The target is thiamine biosynthesis protein ThiS from a Chloroflexota bacterium: MLMKIKVNGKTQSFDQSVSISDLINHIKLSNTSIAIALNGKIIHQNEYHNTKLKNMDSVEIVRPVGGG

The starting antibody Fv, with residues numbered sequentially along each chain, is: VH: EVQLVESGGNLVQPGGSLRLSCEVSGFTIKKYRNSWVRQAPGQGLEWLSIISTKGDTHYAESVKDRFTISRPDSKNTLYLQMNSLRAEDTGTYFCARPKPPFSREFDVWGQGTTVTVSS VL: DIQMTQSPSSLSASVGDRVTITCQASQDDGADSNWYQQKPGKAPKLLIYGTEYLETGVSSKFSGSGSGTHFTLTISSLQPEDIATYYCQQNVNNSSSFGGGTKVEIK

Modelled complex:
């Protein structure tokens, strides 16, 4: 069974439960300053490793916008 | 270095059997899902089978009940047992690894082994 | 049971052209789409995963987009090394389905 989540409104699918850390690595944001909300709740960086995603979860990822 | 190397492709008569092997290096095969994909001459890719990390197997309808995927614990090798072969089974057979460990895009492929089913 | 209808089945374009290949799923299972390049005599190579993410080591000339049942692969500036057949792919439950392929050639 595929696990399906929304990342910034777009579907991503996985073969198994993944952590927020796993998601970040999968979409290549590991070394990027970001803010994450899981189903509207802010998840702090020290919790990424221990926060498991569930089917139908909604993840919002925001990156700082700057001049470079 | 991660590598997949298929072998065992051969010429076989219709109704015959053949066993393909995929030797794996650079990772532990049972910690990942593994799949077989084939390609008839001049045709597109066709997914055939997958085995999960828990050993659960799934097959495309076209090969269900004729092909068996397996992954013995004592070897770092994936197998495809093909029985009751038909002319339409002719093609190049690839083993492929879904991107580890979370998804099923195939990021590593073998070079393929050629199976010809002809009388 | 998802059928992936890929179009066009072949195309011929000039060097430097922007090329767009489309893939249509027979139903919306909420799946993303992956894209592969296959050169003659070679194994497929993953280009795009999760609809829009570029695989490591793949040129940024390739991009993917789409949602629902409609997905696209774009080559921003076609070059001779891009002559290949391109495949879309989705995963549904415990199976996978590939599109029929698009053969890309240079005029």
């Amino acid at each position: 069974m595929l696990m399906k989540i929304k990342v910034n409104g777009k579907t991503q699918s996985f073969d198994q439960s993944v952590s927020i850390s796993d998601l970040i690595n999968h979409i290549k944001l590991s070394n990027t300053s970001i803010a994450i909300a899981l189903n509207g709740k802010i998840i702090h960086q020290n919790e990424y490793h221990n926060t498991k995603l569930k089917n139908m979860d909604s993840v919002e990822i925001v990156r700082p916008v700057g001049g470079g | 270095e991660v590598q997949l190397v298929e072998s065992g492709g051969n010429l076989v008569q219709p109704g015959g059997s053949l066993r393909l092997s995929c030797e794996v290096s650079g990772f532990t095969i049972k910690k990942y899902r593994n799949s077989w994909v084939r390609q008839a001459p001049g045709q597109g890719l066709e997914w055939l089978s997958i085995i999960s990390t828990k050993g659960d197997t799934h097959y495309a309808e076209s090969v269900k009940d004729r092909f068996t995927i397996s992954r013995p614990d004592s070897k770092n090798t994936l197998y495809l047992q093909m029985n009751s072969l038909r002319a339409e089974d002719t093609g190049t057979y690839f083993c492929a690894r879904p991107k580890p460990p979370f998804s099923r895009e195939f990021d590593v492929w073998g070079q393929g082994t050629t199976v010809t089913v002809s009388s | 049971d998802i059928q992936m209808t890929q179009s066009p089945s072949s195309l011929s374009a000039s060097v430097g052209d922007r090329v767009t290949i489309t893939c249509q799923a027979s139903q919306d299972d909420g799946a993303d789409s992956n894209w592969y390049q296959q050169k003659p005599g070679k194994a497929p190579k993953l280009l795009i995963y999760g609809t829009e993410y570029l695989e490591t080591g793949v040129s940024s000339k390739f991009s993917g987009s789409g949602s629902g049942t409609h997905f696209t692969l774009t080559i921003s500036s076609l070059q001779p090394e891009d002559i290949a057949t391109y495949y879309c792919q989705q995963n549904v439950n415990n199976s996978s389905s590939f599109g029929g392929g698009t053969k890309v050639e240079i005029k």

All structures and binding effects described here are computed predictions, and none is an experimental measurement.

The first step is light Asp32Asn, in CDR-L1, where the aspartate hydrogen-bonds to target Ser13. Predicted affinity rises, and the variant becomes the baseline on which further substitutions are made. The asparagine bonds instead to the backbone of target Thr11. An amide can donate hydrogen bonds as well as accept them, which probably suits the exposed backbone of this target strand better than a carboxylate does.

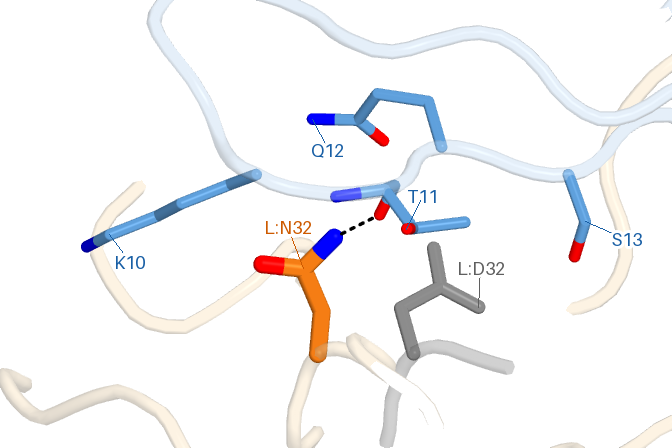
Light Asp32Asn beside target Lys10, Thr11, Gln12 and Ser13, with the old side chain gray, the new one orange and target residues blue. In every panel, a dashed line is a polar contact in that particular model; the text goes by what most predictions agree on, which may be fewer bonds.

Heavy Glu105Thr replaces a CDR-H3 glutamate that only grazes target His26. The variant ranks far worse and is discarded. It can no longer be placed reliably on the target. So faint a contact does not explain the loss, though the glutamate may help to hold the loop in its binding shape.

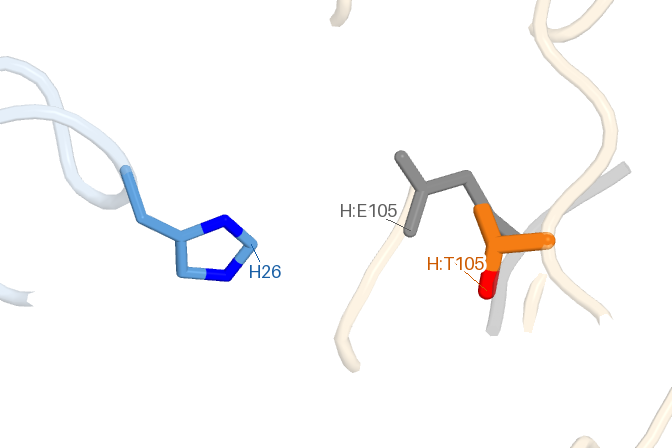
Heavy Glu105Thr with target His26.

In CDR-L2, light Glu55Asp shortens an acidic side chain that just reaches target Lys28. The substitution is predicted to destabilize the complex, so glutamate stays. Aspartate makes the same marginal contact, leaving the cause uncertain. Its shorter reach may make the lysine's charge harder to approach.

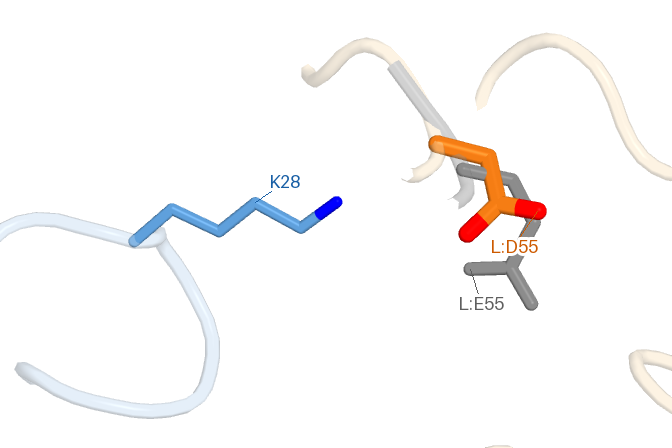
Light Glu55Asp with target Lys28.

The next step is light Asp29Ile. The backbone of this CDR-L1 aspartate bonds to target Lys4 in the starting design, but in the baseline the residue has no lasting target contact. Predicted affinity rises sharply, and the substitution joins light Asn32 in the baseline. Isoleucine itself only brushes target Thr11, and the larger changes are among its neighbours. Light Ala31 now rests against target Lys10 and pairs backbone to backbone with Thr11, while light Asn32 gains a hydrogen bond to target Ser13. The likely effect is indirect: exchanging a charge for a branched hydrophobic group may settle the loop along the target strand.

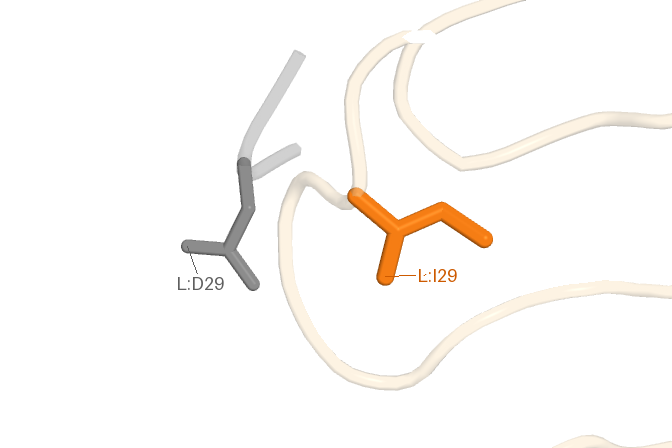
Close-up of light Asp29Ile.

Heavy Ile29Val trims a CDR-H1 residue that makes no persistent contact with the target. The design ranks about the same, and the baseline is kept. Valine is equally uninvolved, so the interface presumably has little to gain or lose from the missing carbon.

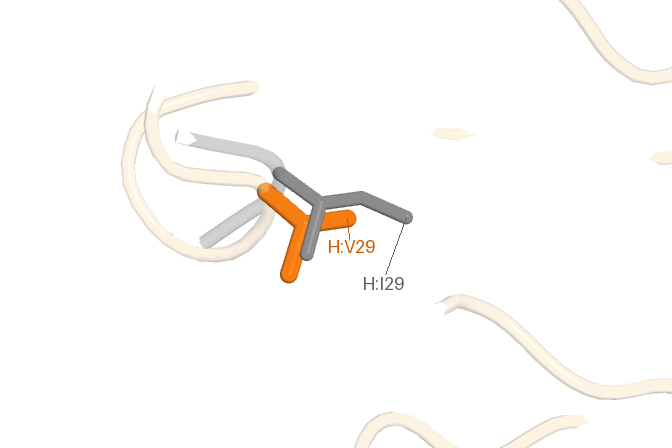
Close-up of heavy Ile29Val.

Heavy Pro100His alters a CDR-H3 proline lying at the edge of target His26. Predicted affinity is essentially unchanged, and proline is retained. Histidine touches that residue just as lightly, while heavy Lys99 now lies near target Lys28. The new ring appears to add little, and the meeting of positive charges could cancel any benefit.

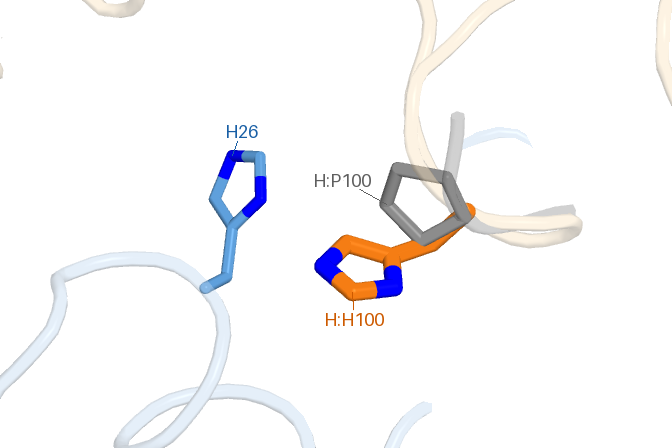
Heavy Pro100His with target His26.

Heavy Phe102Tyr adds a hydroxyl to a central CDR-H3 residue. The phenylalanine nestles against target Phe14, Gln16, Val18, Asp22 and His26, and its backbone bonds to that of target Asp15. The modelled interface neither improves nor deteriorates appreciably, and the substitution is not adopted. Tyrosine preserves these contacts and adds a hydrogen bond to the backbone of target Asp22. That bond may only repay the cost of taking the hydroxyl out of water.

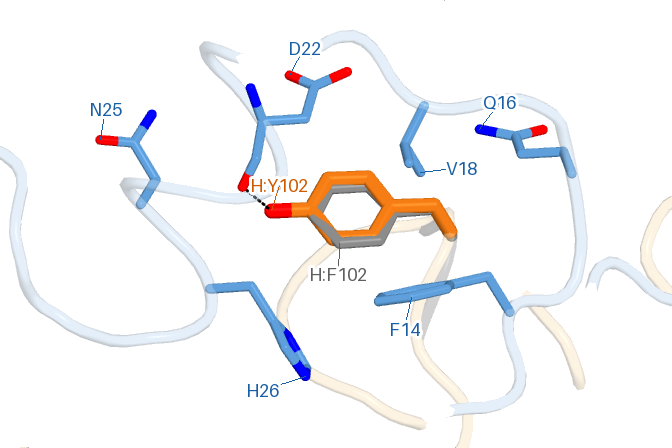
Heavy Phe102Tyr among target Phe14, Gln16, Val18, Asp22, Asn25 and His26.

The following step combines heavy Pro101Thr with heavy Phe102Tyr. The proline's backbone hydrogen-bonds to target Gln16, and the phenylalanine occupies the patch just described. This variant is a poorer predicted binder and is set aside. Threonine loses the bond and merely skims target Asp15 and Gln16. Tyrosine again bonds to the backbone of target Asp22 but no longer leans on His26. Since tyrosine alone is neutral, suspicion falls on the loss of proline's rigidity, either by itself or in combination with the larger aromatic side chain.

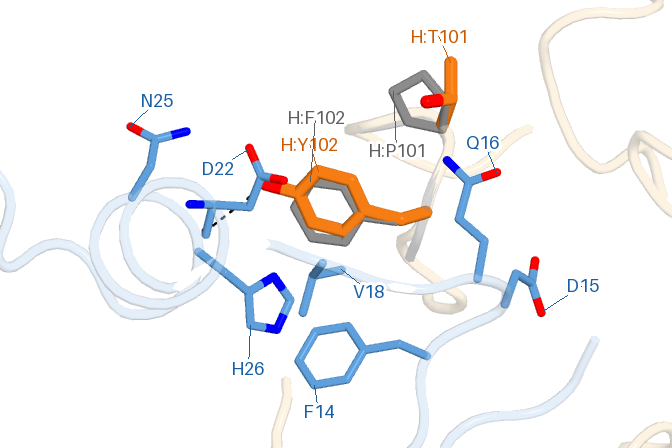
Heavy Pro101Thr and Phe102Tyr with target residues including Phe14, Asp15, Gln16, Asp22 and His26.

Heavy Arg104Ile is made together with light Tyr53Glu. The arginine lies across target Ser13 and Phe14 and forms a salt bridge with Asp15, while the tyrosine covers target Ile27. The modelled interface deteriorates severely, and both substitutions are dropped. No dependable binding arrangement emerges. Removing a charge pair and setting a carboxylate against a hydrophobic side chain are both plausible causes, and this step cannot separate them.

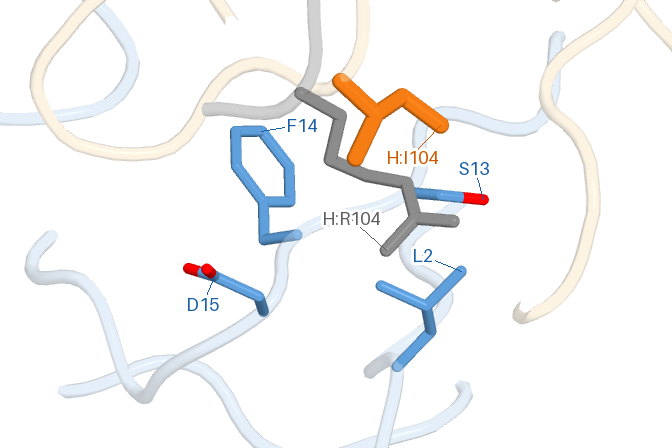
Heavy Arg104Ile with target Leu2, Ser13, Phe14 and Asp15.

Light Tyr49Ser changes a framework tyrosine that presses against target His26 and hydrogen-bonds to its backbone. Predicted affinity falls, so the baseline stands. Serine scarcely reaches the histidine, and light Thr56 loses its hydrogen bond to target Lys28. Light Glu55 gains a salt bridge with that lysine and heavy Arg104 gains packing against target Asp15, but these apparently do not make up for the bulk and reach of the tyrosine.

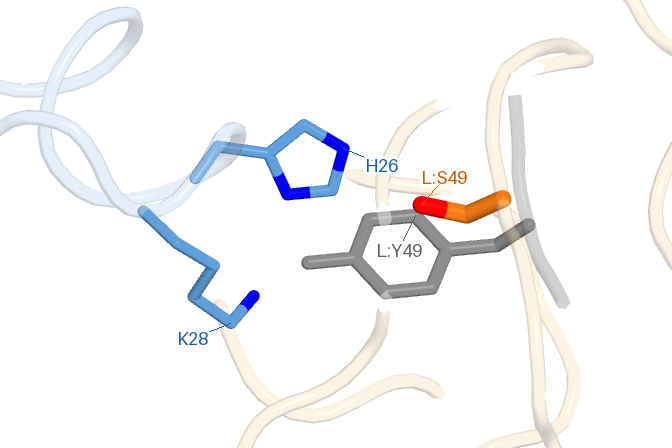
Light Tyr49Ser with target His26 and Lys28.

Heavy Pro100Leu returns to the proline that grazes target His26. The variant ranks level with the baseline and is not carried forward. Leucine does make fuller contact with the histidine, but heavy Lys99 again comes close to target Lys28. Repulsion between the lysines may offset the added packing.

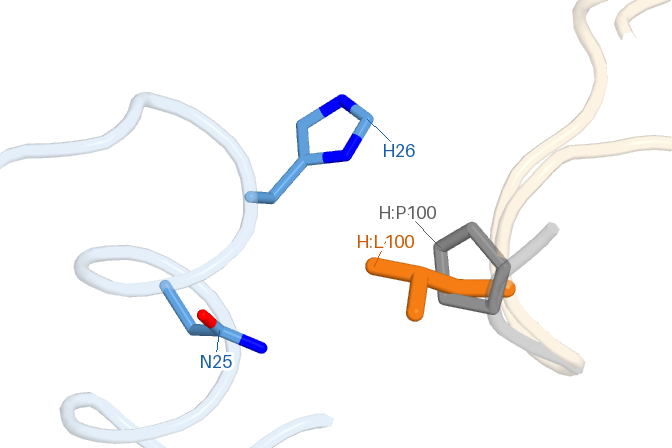
Heavy Pro100Leu with target Asn25 and His26.

Heavy Lys99Leu and heavy Pro100Arg are then made together. In the baseline the lysine has no stable target contact, and the proline has only its slight contact with target His26. The pair is predicted to stabilize the complex and enters the baseline. Heavy Arg100 lies against target Asn25 and His26 and hydrogen-bonds to the backbone of Asn25. Heavy Leu99 lightly touches target His26 and Lys28, and light Glu55 forms a salt bridge with that lysine. A reasonable reading is that arginine reaches the target helix while leucine removes the repulsion suggested by the earlier replacements of heavy Pro100. Neither substitution is tested alone, so the credit belongs to the pair.

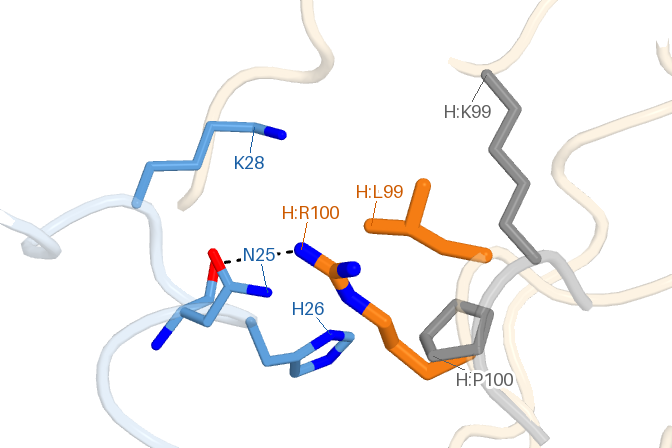
Heavy Lys99Leu and Pro100Arg with target Asn25, His26 and Lys28.

Heavy Ile29Val is repeated on this new baseline, where the isoleucine still lacks a lasting target contact. Predicted affinity holds steady, and isoleucine remains. Valine again finds no partner, which suggests that the altered CDR-H3 has not drawn this position into the interface.

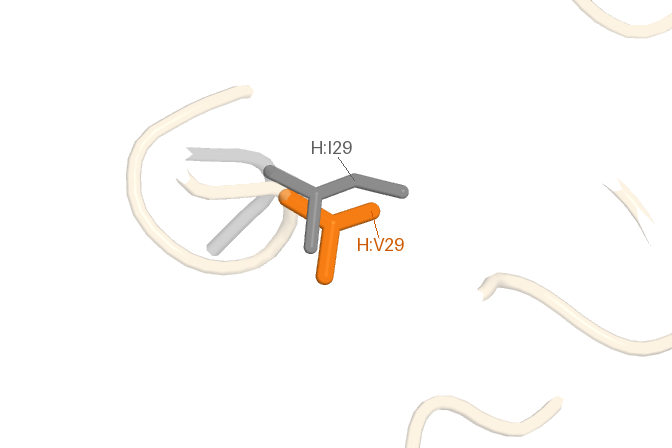
The site of heavy Ile29Val.

In CDR-L3, light Asn93Gly removes a side chain in glancing contact with target Leu2 and Lys4. The result is a comparable predicted binder, and the baseline is unchanged. Glycine has no regular contact with the target. Light Asn32 loses its bond to the backbone of target Thr11, while the backbone of light Gly50 bonds to target Gln12 and heavy Arg104 settles against target Asp15. These small exchanges may roughly balance.

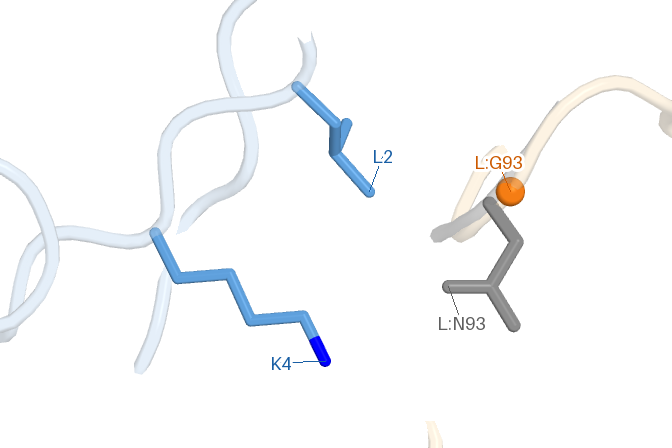
Light Asn93Gly with target Leu2 and Lys4.

Heavy Arg104Asn replaces the arginine that spans target Ser13 and Phe14 and pairs with Asp15. The design ranks worse, and arginine is kept. Asparagine retains only a faint contact with target Ser13. Light Asn32 also loses its bond to the backbone of target Thr11, although light Gly50 gains a backbone bond to target Gln12. Those same shifts are tolerated in the preceding step, so the lost salt bridge and packing are the likelier cause.

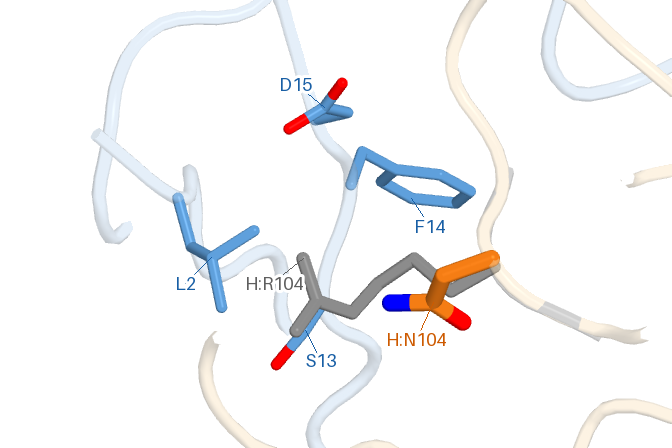
Heavy Arg104Asn with target Leu2, Ser13, Phe14 and Asp15.

The best design overall carries light Asp29Ile and Asp32Asn with heavy Lys99Leu and Pro100Arg. It is a far better predicted binder than the starting antibody, and its interface is modelled with confidence.

Its sequence is: VH: EVQLVESGGNLVQPGGSLRLSCEVSGFTIKKYRNSWVRQAPGQGLEWLSIISTKGDTHYAESVKDRFTISRPDSKNTLYLQMNSLRAEDTGTYFCARPLRPFSREFDVWGQGTTVTVSS VL: DIQMTQSPSSLSASVGDRVTITCQASQDIGANSNWYQQKPGKAPKLLIYGTEYLETGVSSKFSGSGSGTHFTLTISSLQPEDIATYYCQQNVNNSSSFGGGTKVEIK

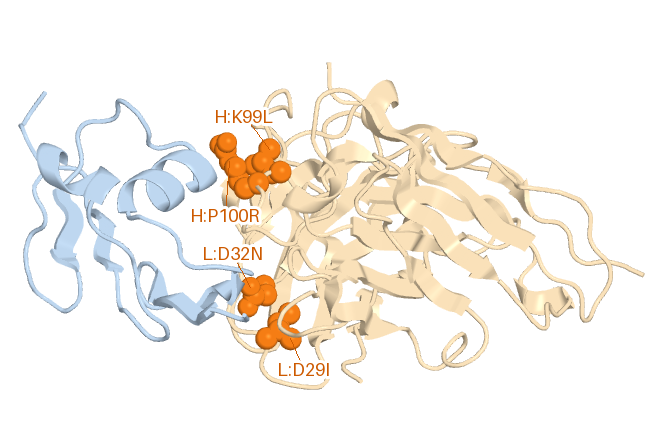
The whole final complex, with the target pale blue, the binder pale orange and side chains that differ from the start shown as orange spheres.

The predictions favor a binder that engages both the target strand from Lys10 to Phe14 and the helical surface around target His26. Along the strand, they prefer uncharged CDR-L1 residues to the original aspartates: isoleucine at light 29 and an amide at light 32, with light Ala31 pairing to the target backbone. Between strand and helix, heavy 102 supplies an aromatic ring, either phenylalanine or tyrosine. At the helix, the favored arrangement has light Tyr49 against target His26, light Tyr53 against target Ile27, and heavy Leu99 together with Arg100.

Complementary charges surround these contacts in the model. Heavy Arg33 and Arg104 meet target Asp15, while light Glu52 and Glu55 meet target Lys10 and Lys28, respectively. The predictions argue against shortening light Tyr49 or Glu55, giving up the long cationic side chain at heavy 104 and, more tentatively, placing a positive charge close to target Lys28. They also favor keeping heavy Glu105 and probably heavy Pro101, which may shape CDR-H3 and matter more than their modest target contacts suggest.